Reshaping a nanobody against a DUF2200 protein

A cysteine in a loop marks this site on the DUF2200 domain-containing protein from Lacticaseibacillus, alongside helices bearing both hydrophobic and charged side chains. All structures and outcomes here are computed, and none has been confirmed by experiment.

Target sequence: MTKSVGEMKMASIYALYLNKVRRKGRSQAELNAVLGWLTGWPEEELAALPETLTVAHFCDQAKWTTHADQISGMICGVRVEKVTDPLMRRVREMDKVVDELAKGRPIAKIIRSGQPN

Starting nanobody: QVQLQESGGGLVQAGGSLRLSCAASGNIFLIHDVGWYRQAPGKEREFVAGIRWNGRTDYADSVKGRFTISRDNAKNTVYLQMNSLKPEDTAVYYCAVLFLSGSVRGGEPDYWGQGTQVTVSS

A model of the two together, with the target as the first chain:
Amino acid sequence: MTKSVGEMKMASIYALYLNKVRRKGRSQAELNAVLGWLTGWPEEELAALPETLTVAHFCDQAKWTTHADQISGMICGVRVEKVTDPLMRRVREMDKVVDELAKGRPIAKIIRSGQPN
Amino acid sequence: QVQLQESGGGLVQAGGSLRLSCAASGNIFLIHDVGWYRQAPGKEREFVAGIRWNGRTDYADSVKGRFTISRDNAKNTVYLQMNSLKPEDTAVYYCAVLFLSGSVRGGEPDYWGQGTQVTVSS
């Protein structure tokens, strides 16, 4: 049976994010702030994701920021704004903002607001 | 925790073949890039081959035409088929995952396996 991104465990992806941002000198609190802004998940719940929660359910329960469409650019070899699968696009949006955090960008510049690009 | 386990290394005569495997916990290869790297004694670790989550491949010039990287999505496993092996291919081979940005050739992988020894005798 072919596996899809929606069947992946969100806690596993979160652990990869946390490990990377910590290696780059950023804190779990900063990771939770960025992901909380993007997804609308409470920061305390991000810190304690159930191991059974799938990516599909996490994204379905999210209250995505109205500014998510401003997330653009290259991540994992693709441009976020050109990803056509809705679920994969949400995953790549998370990937992009976490990558920006890992690269040392101030949170104020990661959080999109104001005028569309 | 991400765990990467290489297997398939060993001793082989020049001209022979080996197939390395890299298995990961979870389905992380579905959305992430994977590379094979090698380190000979006294040398820096070098890129060998890479496969993107979308199936695109890249190879170091020294192995192009002899090595083939592939992925079995159902088994969450990446393979390195090594043909026409030369003594210069002797090294510890590492599987590694590039998470988020970067390139398999020039990037800094985020997660490394423990390595498997390949020894090619003349």
């Amino acid at each position: 049976m072919t596996k899809s991104v929606g069947e992946m465990k969100m806690a596993s992806i979160y652990a990869l994010y946390l490990n990377k941002v910590r290696r780059k000198g950023r804190s779990q609190a900063e990771l939770n702030a960025v992901l909380g802004w993007l997804t609308g998940w409470p920061e305390e719940e991000l810190a304690a994701l159930p191991e059974t929660l799938t990516v599909a359910h996490f994204c379905d329960q999210a209250k995505w920021t109205t500014h998510a469409d401003q997330i653009s650019g290259m991540i994992c070899g693709v441009r976020v704004e050109k990803v056509t699968d809705p679920l994969m696009r949400r995953v790549r949006e998370m990937d992009k903002v976490v990558d920006e955090l890992a690269k040392g960008r101030p949170i104020a510049k990661i959080i999109r607001s104001g005028q569309p690009n | 925790q991400v765990q990467l386990q290489e297997s398939g290394g060993g001793l082989v005569q020049a001209g022979g073949s080996l197939r390395l495997s890299c298995a990961a916990s979870g389905n992380i290869f579905l959305i992430h890039d994977v590379g094979w790297y090698r380190q000979a004694p006294g040398k820096e670790r070098e890129f060998v081959a890479g496969i993107r989550w979308n199936g695109r491949t890249d190879y170091a010039d020294s192995v192009k035409g002899r090595f083939t990287i592939s992925r079995d999505n159902a088994k969450n496993t990446v393979y390195l088929q090594m043909n026409s092996l030369k003594p210069e291919d002797t090294a510890v081979y590492y599987c590694a995952v590039l998470f988020l940005s970067g390139s398999v050739r020039g990037g800094e992988p985020d997660y490394w396996g423990q390595g498997t020894q390949v020894t090619v005798s003349s």

Numbering runs sequentially along each chain, without an antibody scheme. Every substitution is in the nanobody, and each mutant is built on and compared with the current lead, initially the starting design.

What does R52G do in CDR2? The ranking holds about level, and the lead stays. Arg52 only grazes target Cys76 and Gly77, so there is probably little contact to lose.

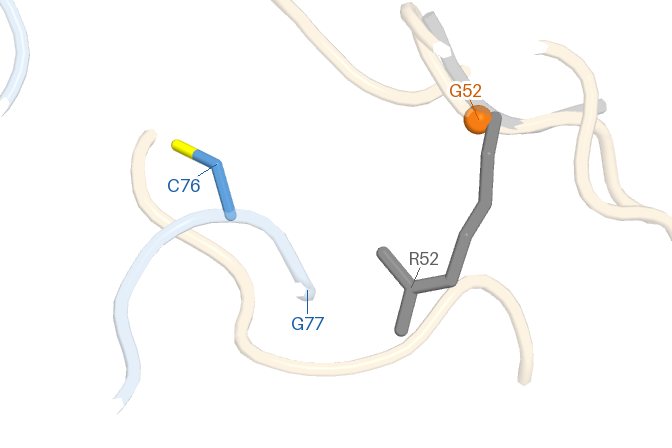
R52G beside target Cys76 and Gly77, with the old side chain gray, the new orange and target residues blue. Here and below, any dashes link polar atoms that lie close in one sampled model; the text counts only contacts that most of the models share.

How do F99W, S101Y and Y111I fare in CDR3? The mutant ranks worse. In the lead, Phe99 lies against target Leu16, Tyr17 and Lys20, while Ser101 and Tyr111 hydrogen-bond to target Asp99 and Asn19, respectively. Added bulk or lost bonds could be responsible, but the mutant cannot be placed reliably.

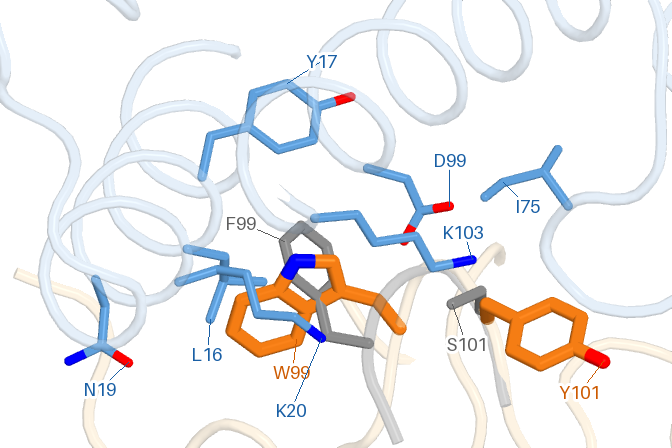
F99W and S101Y near target Leu16, Tyr17, Lys20 and Asp99.

What follows from I31K, S101P and Y111T? The modelled interface deteriorates sharply, leaving no dependable pose. Ile31 in CDR1 normally nestles among target Val5, Met8 and Met88, an unlikely home for lysine's charge. Proline also removes Ser101's hydroxyl and threonine Tyr111's ring, so blame may be shared.

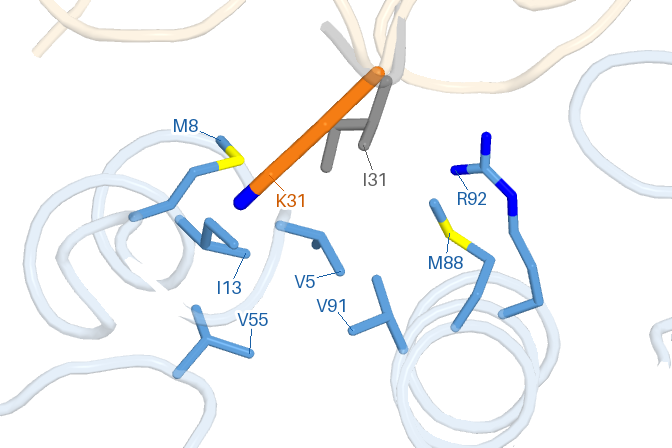
I31K overlaid on the earlier pose, near target Val5, Met8 and Met88.

Where do I31Y and N54D leave the design? It comes out ahead in the prediction and becomes the current lead. Tyr31 keeps contact with target Val5 and Met8, reaches Ile13 and Val91, and hydrogen-bonds to Tyr17 and Asp95. A hydroxyl-tipped ring plausibly suits this greasy patch with its polar edge. Binder position 54 in CDR2 makes no lasting contact before or after, though its contribution is not isolated.

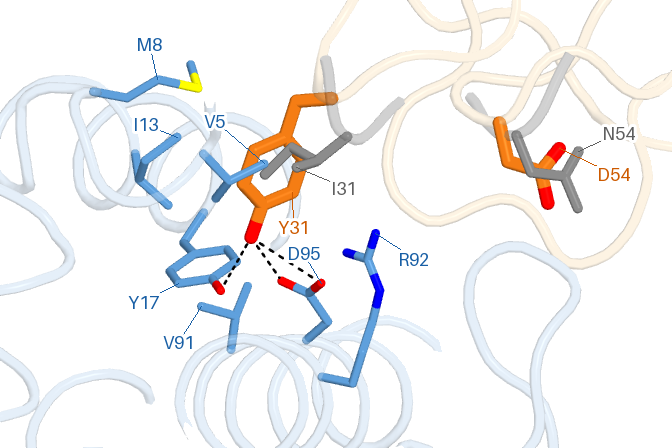
I31Y and N54D, with target Val5, Met8, Tyr17 and Asp95.

What happens with L30K and R56K? This mutant is predicted to bind far worse, and its placement is uncertain. Leu30 in CDR1 rests against target Thr2 and Ser4, and Arg56 in CDR2 bonds to the target's Gly77 backbone. Lysine may copy neither leucine's packing nor arginine's bonding geometry.

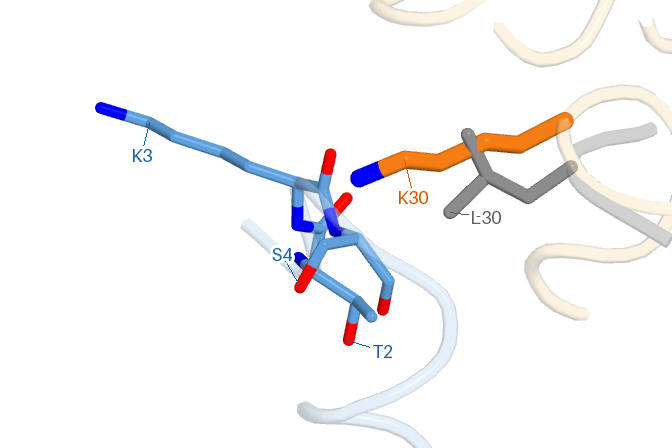
L30K overlaid on the earlier pose, beside target Thr2, Lys3 and Ser4.

How does the lead respond to W53Q, R56S and D110W? It ranks far worse, with no trustworthy pose. Beforehand, Trp53 and Arg56 bond to the target backbone at Cys76 and Gly77, while Asp110 in CDR3 forms salt bridges with target Lys20 and Arg23. Tryptophan cannot supply that charge, although any of the substitutions could matter.

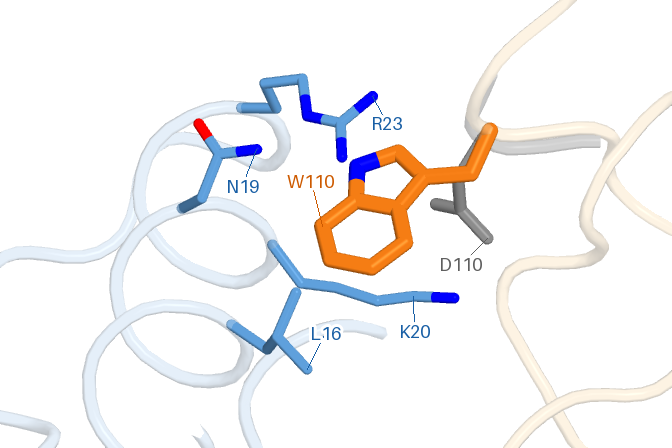
D110W overlaid on the earlier pose, near target Lys20 and Arg23.

What about L30S, Y31V and R52N? The mutant falls behind in the prediction. Val31 still touches target Val5 and Met8 but lacks tyrosine's bonds to Tyr17 and Asp95. Ser30 only skims the target, Asn52 makes no stable contact, and binder Asn27 releases target Thr2. Sparser CDR1 contact is a likely cause.

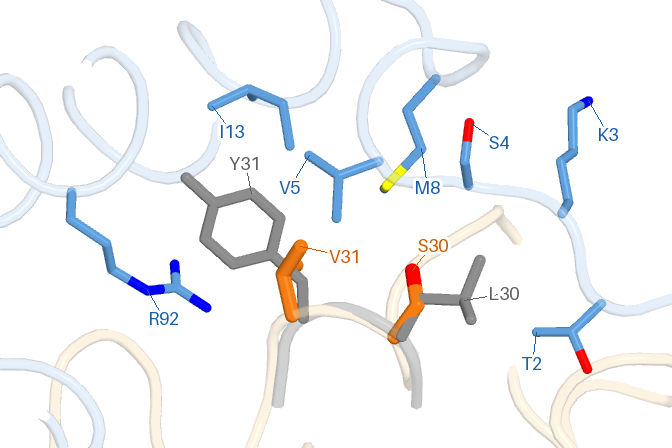
Y31V and L30S near target Thr2, Ser4, Val5 and Met8.

What is the effect of E108D in CDR3? The modelled interface improves, and Asp108 is carried forward. Both acids form a salt bridge with target Lys24. Elsewhere, binder Trp53 regains target Val78 and binder Tyr31 loses target Met8. The shorter acid may hold its charge more steadily, but the contacts do not clearly explain the gain.

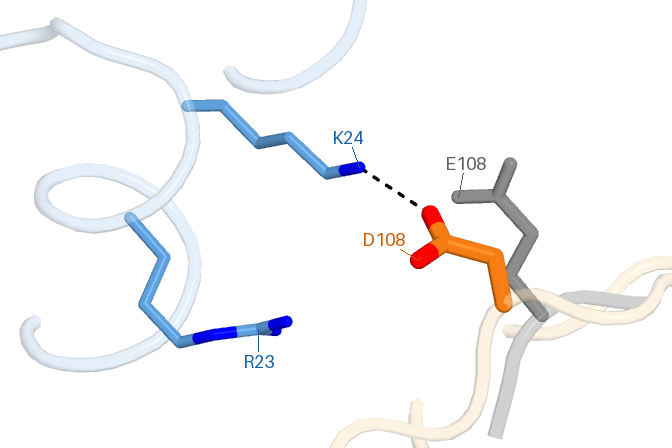
E108D beside target Arg23 and Lys24.

How do Y31I, R56I and T57P compare? They rank about even with the current lead, which stays. Ile31 sits against target Val5 and Met8 without tyrosine's hydrogen bonds, Ile56 drops the bond to target Gly77, and position 57 in CDR2 remains unengaged. Those bonds appear dispensable, or their loss is offset.

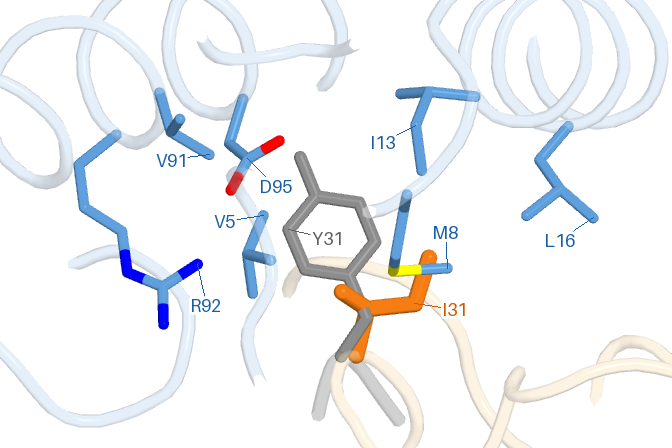
Y31I among target Val5, Met8, Ile13 and Asp95.

And Y31I, H32A and T57P? This mutant is predicted to bind better and becomes the current lead. Ile31 trades tyrosine's polar bonds for packing across target Val5, Met8, Ile13 and Leu16. His32 only brushes target Leu16; Ala32 has no regular contact, but binder Ile28 now meets that leucine. Removing histidine may let CDR1 settle onto the hydrophobic surface.

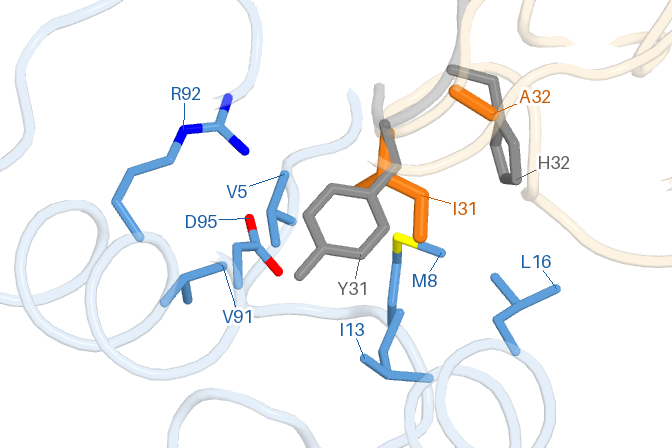
Y31I and H32A near target Val5, Met8, Ile13 and Leu16.

What comes of N27T and L100Q? The pair ranks worse. Leu100 in CDR3 fits against target Tyr17, Asp95, Val98 and Asp99. Glutamine bonds to the Asp95 backbone but leaves Val98 and Asp99, suggesting that nonpolar fit matters more here. Thr27 in CDR1 picks up target Thr2, and its effect cannot be separated.

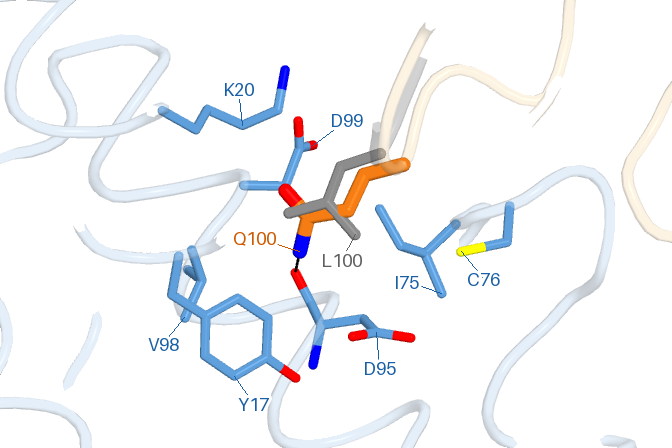
L100Q among target Tyr17, Asp95, Val98 and Asp99.

How do I31V, F99S and S101D turn out? They come out far behind in the prediction, without a settled pose. Valine shortens the side chain facing target Ile13, and serine removes the ring covering target Leu16 and Tyr17. Lost hydrophobic packing may explain this, though aspartate also adds charge where Ser101 grazes target Cys76.

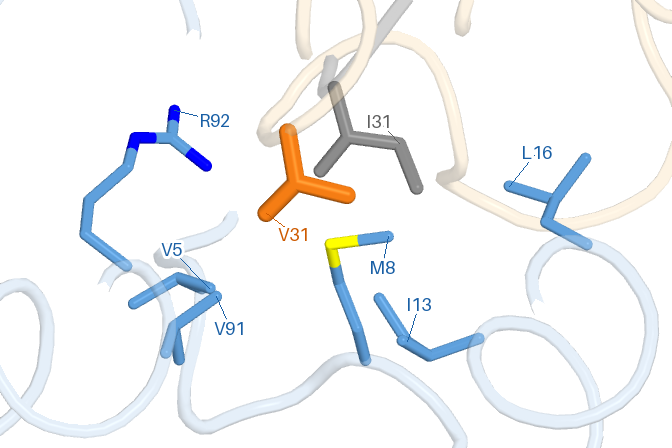
I31V near target Val5, Met8, Ile13 and Leu16.

What do L30T, D110N and Y111M bring? The modelled interface deteriorates greatly. Neutral Asn110 exchanges salt bridges with target Lys20 and Arg23 for a bond to the Leu16 backbone. Met111 loses tyrosine's bond to target Asn19, and Thr30 keeps target Met8 but loses Lys3. The missing charge probably contributes.

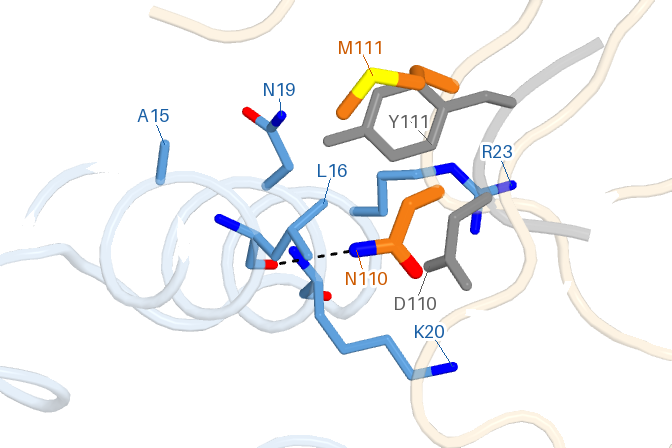
D110N and Y111M beside target Leu16, Asn19, Lys20 and Arg23.

What does R56I do alone? The prediction is essentially unchanged, and the lead keeps Arg56. Neither side chain engages the target consistently. This mutant differs from the earlier Y31I, R56I, T57P mutant only by H32A, yet matches a better lead, which points to Ala32 as the source of that advance.

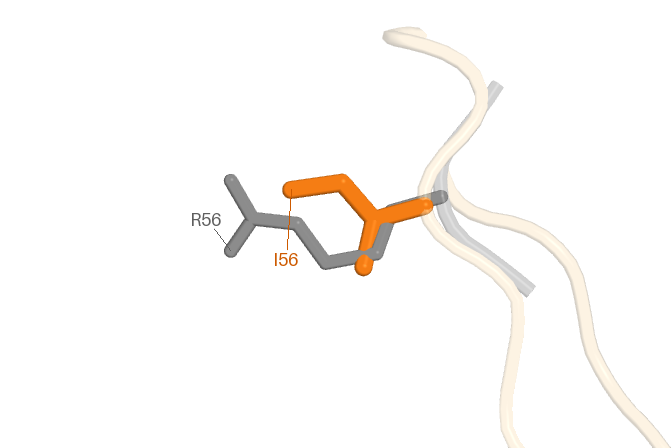
R56I, with no target residue close enough to draw.

Where do L30V, R52N and V104P land? The mutant is predicted to bind worse. Val30 keeps target Lys3 and Met8 and adds Val5, while Asn52 and Pro104 make no persistent contact. Binder Leu100 and Tyr111 lose packing against target Asp99 and Asn19, respectively. Proline might reshape CDR3, but the cause is unclear.

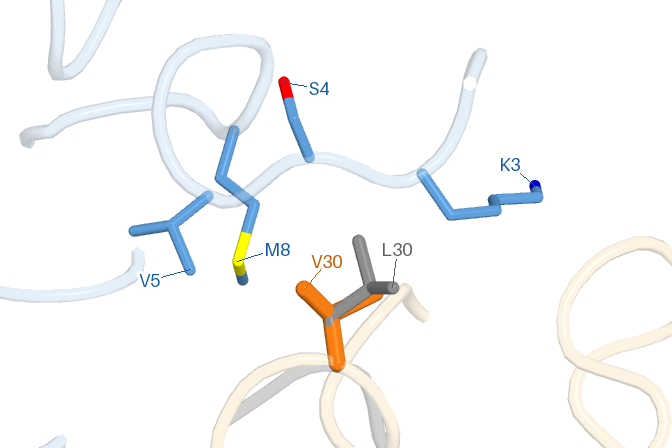
L30V beside target Lys3, Ser4, Val5 and Met8.

How does F99E fare? It ranks worse. Glutamate retains contact with target Leu16 and the backbone hydrogen bond to Lys20, but loses Tyr17. This single substitution suggests that aromatic packing is worth more here than an acid near the target's lysine.

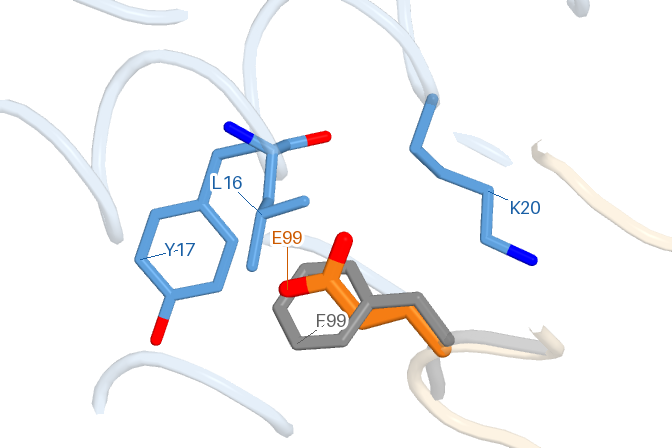
F99E beside target Leu16, Tyr17 and Lys20.

What do I31N and D110Q do together? The mutant is predicted to bind much worse, and no reliable placement emerges. Asparagine puts a polar amide where Ile31 fits among target Val5, Met8, Ile13 and Leu16. Glutamine removes the charge that pairs Asp110 with target Lys20 and Arg23. Either loss could account for the decline.

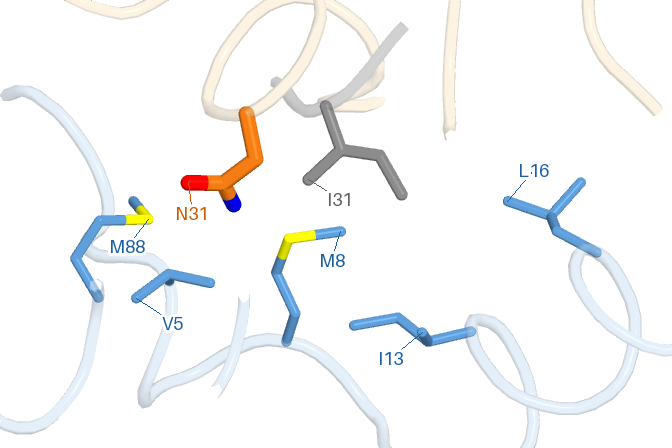
I31N near target Val5, Met8, Ile13 and Leu16.

What results from F99Y and L100I? The mutant comes out far behind in the prediction. Tyr99 adds a hydrogen bond to target Asp95, and Ile100 keeps leucine's partners while adding target Lys20 and Ile75. Binder Tyr111 loses its bond to target Asn19. These contacts hardly explain so large a drop; burying a hydroxyl or moving a branch point may carry a cost.

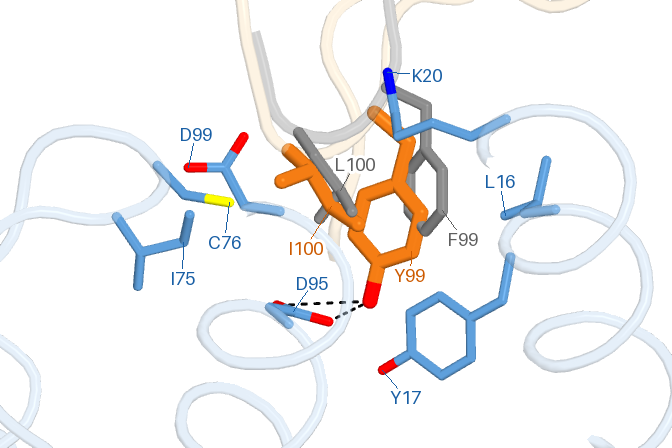
L100I and F99Y near target Tyr17, Lys20, Ile75 and Asp95.

The best design overall is the lead that emerges from Y31I, H32A and T57P. It ranks far better than the start, with a confidently modelled interface, and carries H32A, N54D, T57P and E108D, position 31 having returned to isoleucine.

Final nanobody: QVQLQESGGGLVQAGGSLRLSCAASGNIFLIADVGWYRQAPGKEREFVAGIRWDGRPDYADSVKGRFTISRDNAKNTVYLQMNSLKPEDTAVYYCAVLFLSGSVRGGDPDYWGQGTQVTVSS

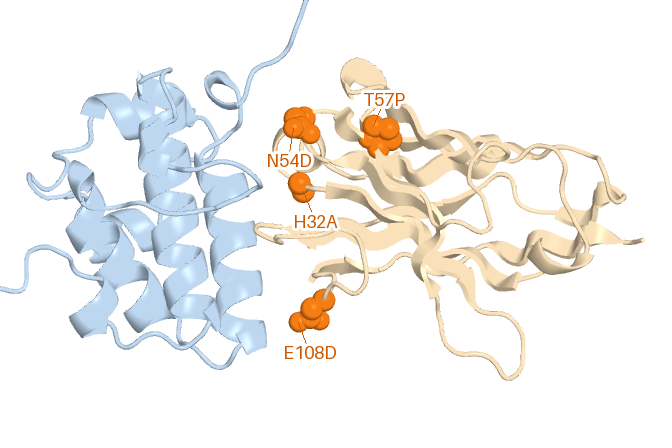
The final complex, with the target pale blue, the binder pale orange and side chains that differ from the start as orange spheres.

Against this target, the predictions favor hydrophobic packing flanked by acids. In CDR1, Ile28, Leu30 and Ile31 together cover target Val5, Met8, Ile13 and Leu16, apparently helped by a small residue at 32. In CDR2, Trp53 bonds to the target's Cys76 backbone. CDR3 does best with Phe99 and Leu100 around target Tyr17, Tyr111 against target Leu16 and Asn19, and aspartates at 108 and 110 facing target Lys20, Arg23 and Lys24. Binder positions 52 and 56 each tolerate losing arginine.

The predictions disfavor glutamate at binder position 99. Less certainly, since these substitutions come in combinations, they also disfavor lysine, asparagine or valine at 31, replacing Leu30, Leu100 or Tyr111, enlarging or removing the ring at 99, and losing the charge at 110.